# Reshaping a minibinder for a Faecalibaculum phosphoesterase

The target is a phosphoesterase from Faecalibaculum, or possibly one domain of it.

Target sequence: MHFIIAGDSHGYTERLDELKQIPADGYIFTGDLTDDPARISGWSAVAGNNDQYFGIKLPPMTIVDAGDHKILVMHGHQFPAGQRHRRLATLAKKFGCDIAVYGHSHVPVIDEEDGVLILNPGSVYRSRDGKGTSYMILDTGGHIPRAEIIRKKFAS

Starting binder: MTAFELIAEAAGDDEEAKEKIREVYEELQKSGKKPPAAVFDFKDEKTGRWYPAILYFDKNGNLTEVELYPFNPFQ

This is the structural model for those sequences.
């Protein structure tokens, strides 16, 4: 399966509309929408810390079926930064997931922890690594999932 | 360590957080569901702190760990 993964849009929801034009089998949103969740009804989405603050109704965690793979989705603010990848991997394994996707940091990441692929698409609003806004593509069609970070300047 | 002791240790001095975590735990026990973890968030209205909380369970449904990380969403 082929996925578009994005996060931390912080009210720049039209940038998610741009990404939705890319053909994919699924669309995953890692949190901090700060907008009407109806705008992203075609996405598998979770709440970020800012969504909770503003009372936006999205789940704190979701699981996405990806053929022979399963994806845990959380924003990641629930874990301290120094423990985040280890805690995400532990939780993913408890739910039978081999992929965990998070956000919050505004820095895209591809890592592996304890046999779990750990992914962060960065932010479509503002990067914190000085390399520009980003999203991620994920291919789950093989025995080993493959992810790619895409740096993109949005029209909006 | 009992479930209540784990909750109290995680909540520390925040009695409202302790109560809210305990309520979630008790509702899960009444439901008969045995998830490997429960993730939820709440605001302590008295302190203004937000509390993402995760309850971890063993295969028998016993609470084994409580994680709590209060944060300011604007920092």

Every structure and binding outcome here is a prediction from a modeled interface, not a measurement.

## Design 1

Would the binder bind better or worse after Glu65→Gln + Glu67→Ala?

Prediction: Worse, apparently. Both positions lie on the binder's third strand, where Glu67 forms a salt bridge with target Arg87 and Glu65 grazes it. The variant has no reliable pose, but removing negative charge beside an arginine is a plausible cause. The starting binder remains the running best.

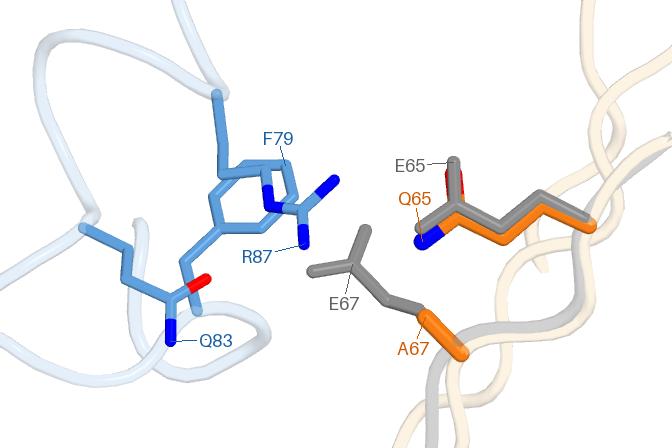
Glu65→Gln + Glu67→Ala overlaid on the earlier pose near target Arg87, with old side chains gray, new ones orange and target residues blue. In every panel, a dashed line is a polar contact in that particular model; the text goes by what most predictions agree on, which may be fewer bonds.

## Design 2

Does Ile54→Leu + Pro73→Val tend to improve or spoil binding?

Prediction: It seems to do neither. On the binder's second strand, Leu54 rests against target Phe79 just as isoleucine does, a conservative hydrophobic swap. In the binder's final loop, Pro73 only brushes target Asn49 and Asn50, so valine's lack of contact gives up little. Neither substitution is kept.

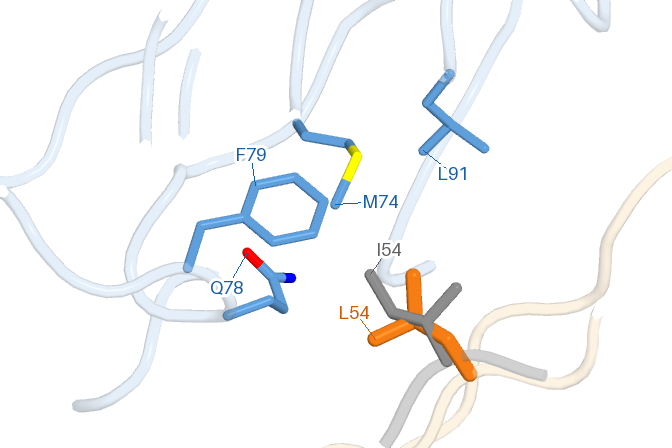
Ile54→Leu with target Met74, Gln78, Phe79 and Leu91.

## Design 3

Can you tell whether Val39→Phe + Asp41→Ile improves or worsens binding?

Prediction: It worsens it. On the binder's first strand, Val39 nestles against target Pro60, Met61 and Met74, while Asp41 hydrogen-bonds to target Gln52. Phenylalanine may be too bulky, and isoleucine's side chain cannot hydrogen-bond. No dependable pose emerges, and the pair is dropped.

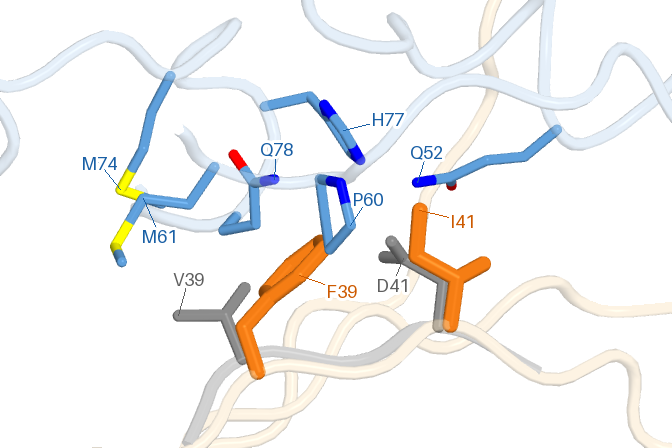
Val39→Phe + Asp41→Ile overlaid on the earlier pose near target Gln52, Pro60, Met61 and Met74.

## Design 4

Would binding be better or worse after Asn72→Asp + Phe74→Leu?

Prediction: Better. In the binder's final loop, Phe74 touches target Tyr53, whereas Leu74 reaches both Tyr53 and Phe54. The more flexible leucine may fit this aromatic patch more closely. Asp72 lightly touches target Asn49, where asparagine has no stable contact, and binder Phe57 gains a backbone hydrogen bond to target Lys94. Either substitution could be responsible, and both enter the new running best.

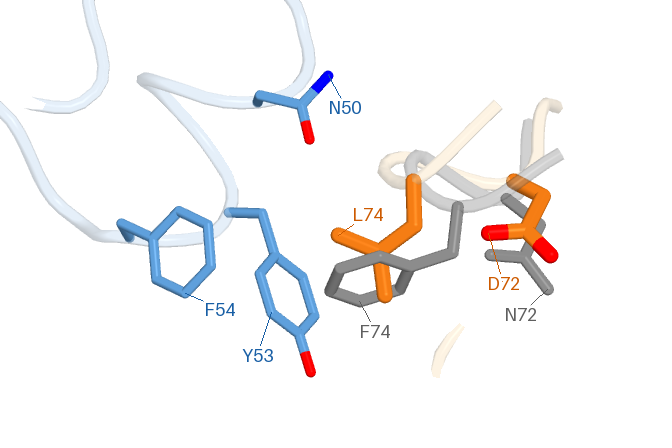
Asn72→Asp + Phe74→Leu with target Asn50, Tyr53 and Phe54.

## Design 5

Is Val39→Ala + Ile54→Leu likely to improve or spoil binding?

Prediction: It tends to spoil it. Binder Ala39 keeps target Pro60 but loses Met61 and Met74, although binder Leu54 picks up Met74 alongside Phe79. The hydrogen bond from binder Phe57 to target Lys94 also goes. Since Leu54 appears tolerated in Design 2, the smaller hydrophobic surface of alanine is the likelier cause. Design 4 stays ahead.

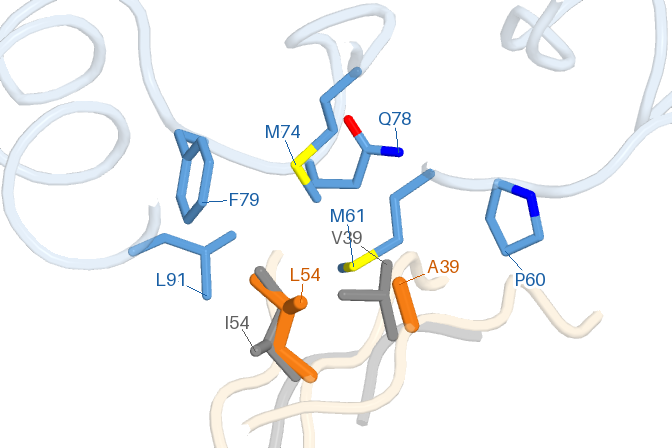
Val39→Ala + Ile54→Leu with target Pro60, Met61, Met74 and Phe79.

## Design 6

Does Tyr56→Glu + Phe57→Leu improve or worsen binding?

Prediction: It worsens it. On the binder's second strand, Glu56 trades tyrosine's packing against target Lys94 for a salt bridge, and Leu57 loses the backbone hydrogen bond to that lysine. A salt bridge between binder Glu65 and target Arg87, present in the running best, also disappears. An exposed ion pair competes with water and may not repay these losses. The pair is discarded.

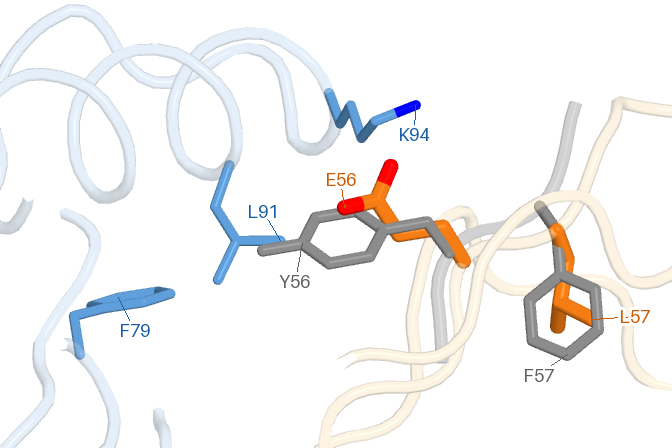
Tyr56→Glu + Phe57→Leu with target Phe79, Leu91 and Lys94.

## Design 7

Would the binder fare better or worse with Lys30→Ala + Asp44→Val?

Prediction: Far better. Neither position, on the binder's second helix and first strand respectively, holds a lasting target contact before or after, so contacts do not explain the gain. Alanine suits helices and valine suits strands, so a steadier fold is one possibility. Both are carried forward in the new running best.

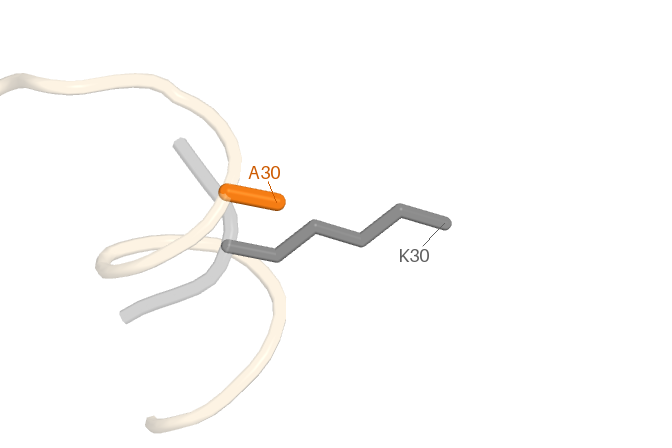
Lys30→Ala, with no target residue close enough to draw.

## Design 8

Does Glu65→Tyr + Phe71→Lys tend to help or spoil binding?

Prediction: It tends to spoil it badly. Binder Glu65 pairs with target Arg87, and binder Phe71, in the final loop, lies against target Asn49, His77 and His104. One substitution removes a complementary charge; the other replaces a flat ring with a flexible cation. Without a trustworthy pose, either could be at fault. Design 7 remains the running best.

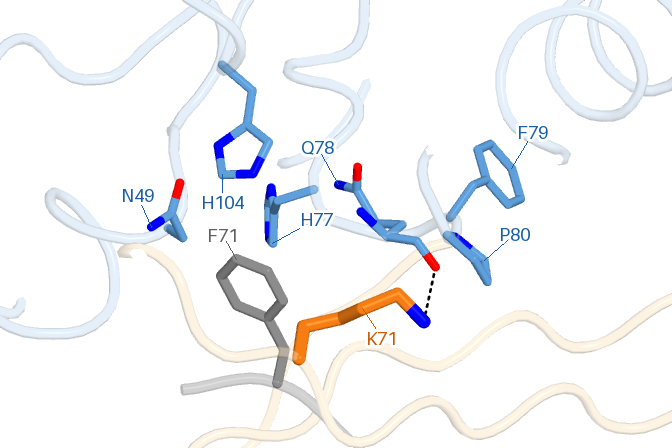
Phe71→Lys with target Asn49, His77 and His104.

## Design 9

Can you tell whether Tyr56→Trp + Tyr69→Trp improves or worsens binding?

Prediction: It worsens it. Binder Trp56 spreads across target Arg87, Thr90, Leu91 and Lys94, but lacks the hydrogen bond Tyr56 now makes to Arg87. On the third strand, Trp69 keeps target Pro80 while losing Gln78 and Phe79. Binder Val39 also shifts from target Met74 to Gln78, suggesting that the larger rings disturb the fit. Both tyrosines stay.

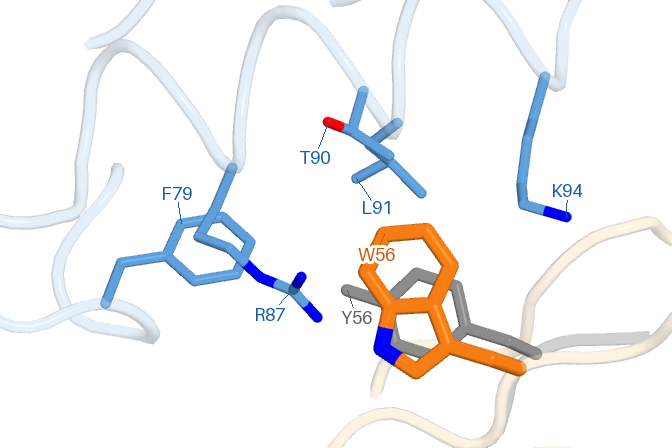
Tyr56→Trp with target Arg87, Thr90, Leu91 and Lys94.

## Design 10

Would binding be better or worse after Asp41→Ala alone?

Prediction: Far worse. Binder Asp41 packs against target Gln52 and hydrogen-bonds to it, while alanine hardly reaches it. This lone substitution shows directly that the modeled interface depends on the aspartate, probably for its polar contact. Asp41 is retained.

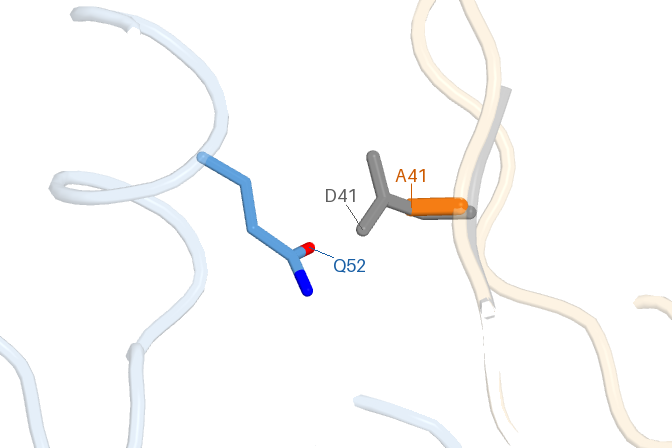
Asp41→Ala beside target Gln52.

## Design 11

Is Glu65→Leu + Gln75→Arg likely to improve or spoil binding?

Prediction: It is likely to spoil it severely. Binder Leu65 loses the salt bridge to target Arg87. At the binder's tip, Arg75 gains contact with target Ala81 and a backbone hydrogen bond to target Arg84, and binder Asp41 bonds to target His77. These additions apparently fail to compensate, perhaps because both substitutions make the binder more positive near target arginines. The running best is unchanged.

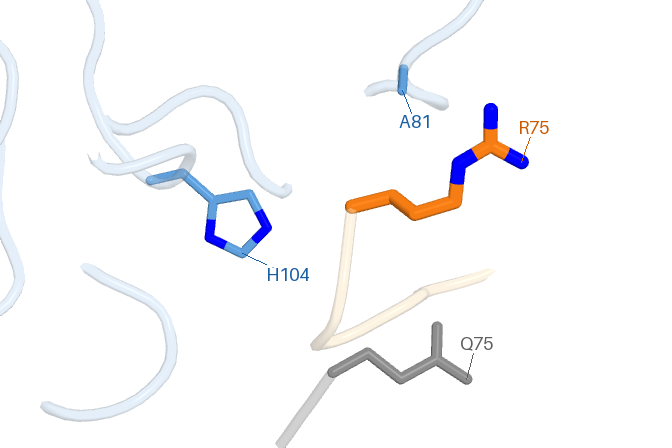
Gln75→Arg near target Ala81 and His104, with the old binder overlaid on the new pose.

## Design 12

Does Ala37→Leu + Phe57→Leu improve or worsen binding?

Prediction: It worsens it greatly. Binder Ala37, on the first strand, sits against target Phe95, where leucine may not have room. Binder Phe57 bonds to target Lys94 through the backbone, so its ring may help indirectly by positioning the strand. The variant finds no convincing pose and is set aside.

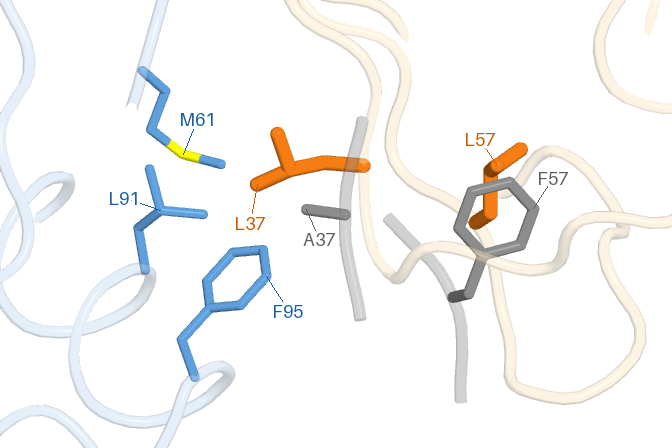
Ala37→Leu + Phe57→Leu with target Met61, Leu91 and Phe95.

## Design 13

Would the binder bind better or worse after Pro52→Gln + Tyr69→Leu?

Prediction: Much worse. These binder residues share a target loop: Pro52, on the second strand, touches His77 and Gln78, and Tyr69 covers Gln78, Phe79 and Pro80. Glutamine may crowd the loop, while leucine lacks tyrosine's broad face. With no reliable pose to check either idea, Design 7 stands.

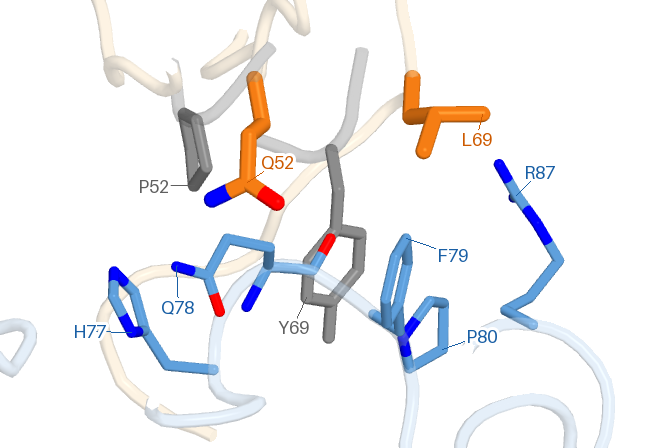
Pro52→Gln + Tyr69→Leu with target His77, Gln78, Phe79 and Pro80.

## Design 14

Does Phe40→Tyr + Pro52→Lys tend to improve or spoil binding?

Prediction: It tends to spoil it badly. Binder Phe40, on the first strand, only skims target Pro60, though an added hydroxyl could affect the fold. Lys52 would put a long, charged chain where proline meets target His77 and Gln78. The pose is again uncertain, and neither substitution is adopted.

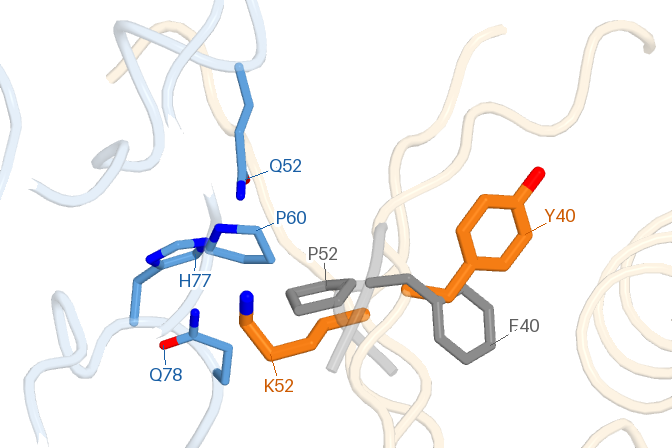
Phe40→Tyr + Pro52→Lys overlaid on the earlier pose near target Pro60, His77 and Gln78.

## Design 15

Can you tell whether Asp41→Glu + Pro73→Val improves or worsens binding?

Prediction: It worsens it sharply. The longer binder Glu41 still touches target Gln52 but hydrogen-bonds to His77 instead. Binder Val73 keeps proline's contact with target Tyr53 and loses its backbone hydrogen bond to Asn49. Val73 seems harmless in Design 2, but the loop is more engaged now, so either substitution could matter. Both are dropped.

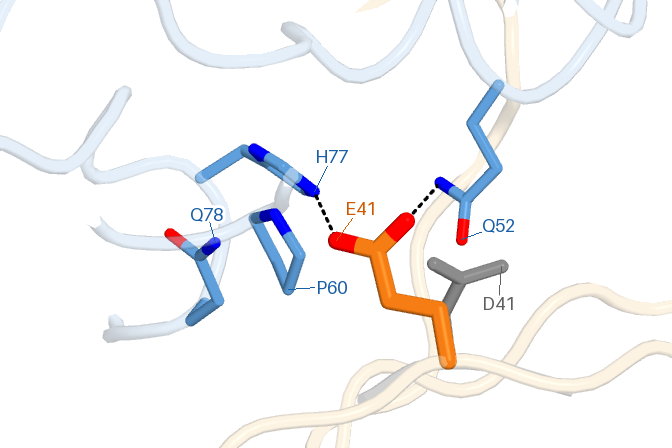
Asp41→Glu with target Gln52 and His77.

## Design 16

Would binding be better or worse after Pro52→Ser alone?

Prediction: Far better. Binder Ser52 keeps target Gln78 and releases His77, which now hydrogen-bonds to binder Asp41. The final loop gains backbone hydrogen bonds, from binder Asp72 to target Asn49 and binder Pro73 to target Asn50, although binder Val39 loses target Pro60 and Met61.

Serine is small and restores the backbone NH that proline lacks, which may let the strand settle more favorably. The bond to His77 is unlikely to be the whole explanation, since it also appears in Designs 9 and 11. This becomes the running best.

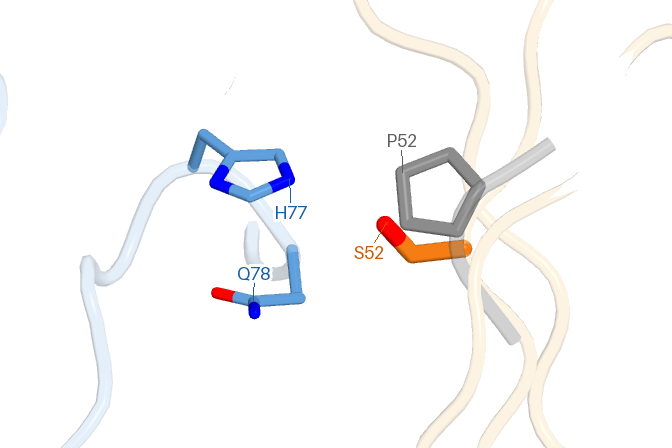
Pro52→Ser with target His77 and Gln78.

## Design 17

Is Val39→Arg + Asp41→Ala likely to improve or spoil binding?

Prediction: It is likely to spoil it severely. Arginine brings bulk and charge to the spot where binder Val39 meets hydrophobic target Met74, and alanine cannot keep Asp41's bond to target His77. No credible pose results. Ala41 is costly by itself in Design 10, so arginine's share is unclear. Design 16 holds.

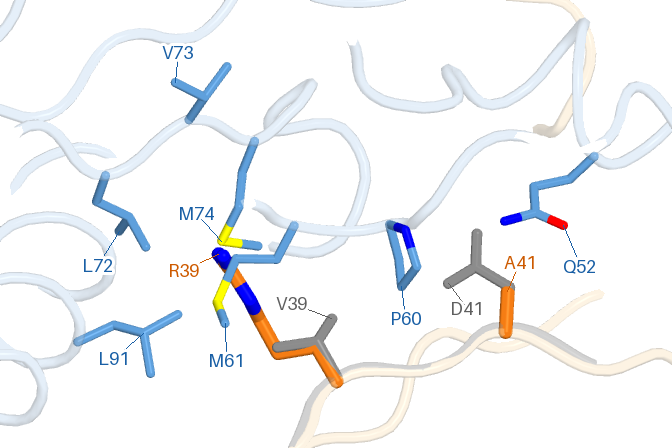
Val39→Arg + Asp41→Ala overlaid on the earlier pose near target Gln52, Pro60, Met61 and Met74.

## Design 18

Does Ser52→Pro + Leu74→Phe improve or worsen binding?

Prediction: It worsens it greatly. Both substitutions restore starting residues. Binder Pro52 regains target His77, and binder Val39 recovers target Pro60 and Met61, but Phe74 loses leucine's hold on target Tyr53 and Phe54. Backbone hydrogen bonds to target Asn49 and Lys94, from binder Asp72 and Phe57, also vanish. The result agrees with Designs 4 and 16, and Ser52 and Leu74 stay.

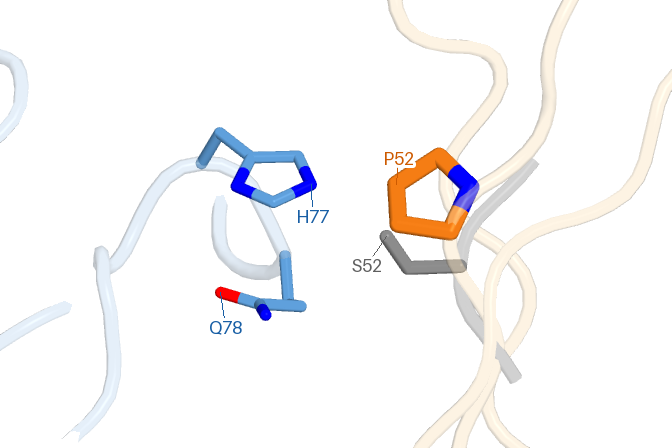
Ser52→Pro with target His77 and Gln78.

## The final binder

The overall best is Design 16, carrying Lys30→Ala + Asp44→Val + Pro52→Ser + Asn72→Asp + Phe74→Leu. Its modeled interface is confident, and it is predicted to bind far better than the starting binder.

Final sequence: MTAFELIAEAAGDDEEAKEKIREVYEELQASGKKPPAAVFDFKVEKTGRWYSAILYFDKNGNLTEVELYPFDPLQ

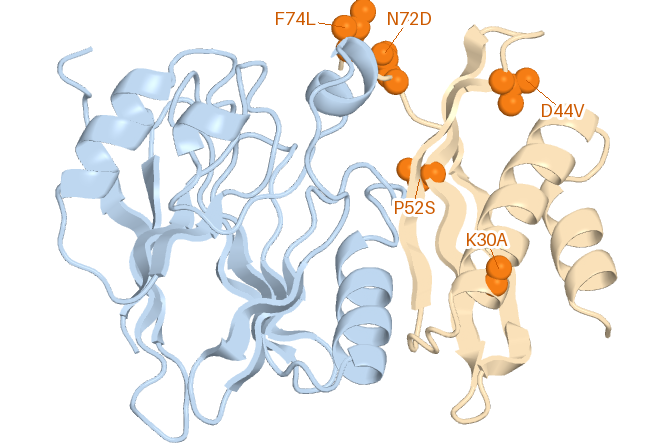
The final complex, with the target pale blue, the binder pale orange and side chains that differ from the start as orange spheres.

## What this target wants

The predictions favor three binder strands and a loop lying across the target's helices and loops. The clearest preferences, each tested alone, are aspartate over alanine at binder position 41, beside target Gln52 and His77, and serine over proline at 52, beside target Gln78.

The other preferences come from paired substitutions and are less certain. The binder's hydrophobic contacts favor modest side chains: Ala37 against target Phe95, Val39 against target Met74, isoleucine or leucine at 54 against target Phe79, and Leu74 against target Tyr53 and Phe54. Binder rings are worth keeping at Tyr56 and Phe57 by target Lys94, Tyr69 by target Phe79 and Pro80, and Phe71 by target Asn49 and His77. Binder Pro36 and Trp50 also contribute contacts but are untested.

Target Arg87 appears to favor acidic partners: binder Glu67, which bridges to it in the final model, and nearby Glu65. The binder's loop from Asp72 to Gln75 supplies backbone hydrogen bonds around target Asn49 and Asn50, while binder Ala30 and Val44 help as a pair without touching the target.

The predictions argue against removing those acids, lengthening Asp41, putting long side chains at binder position 52, or adding bulk at 37 and 39. They also caution against chasing contacts with tryptophan or arginine, since a new contact can come with a poorer predicted fit overall.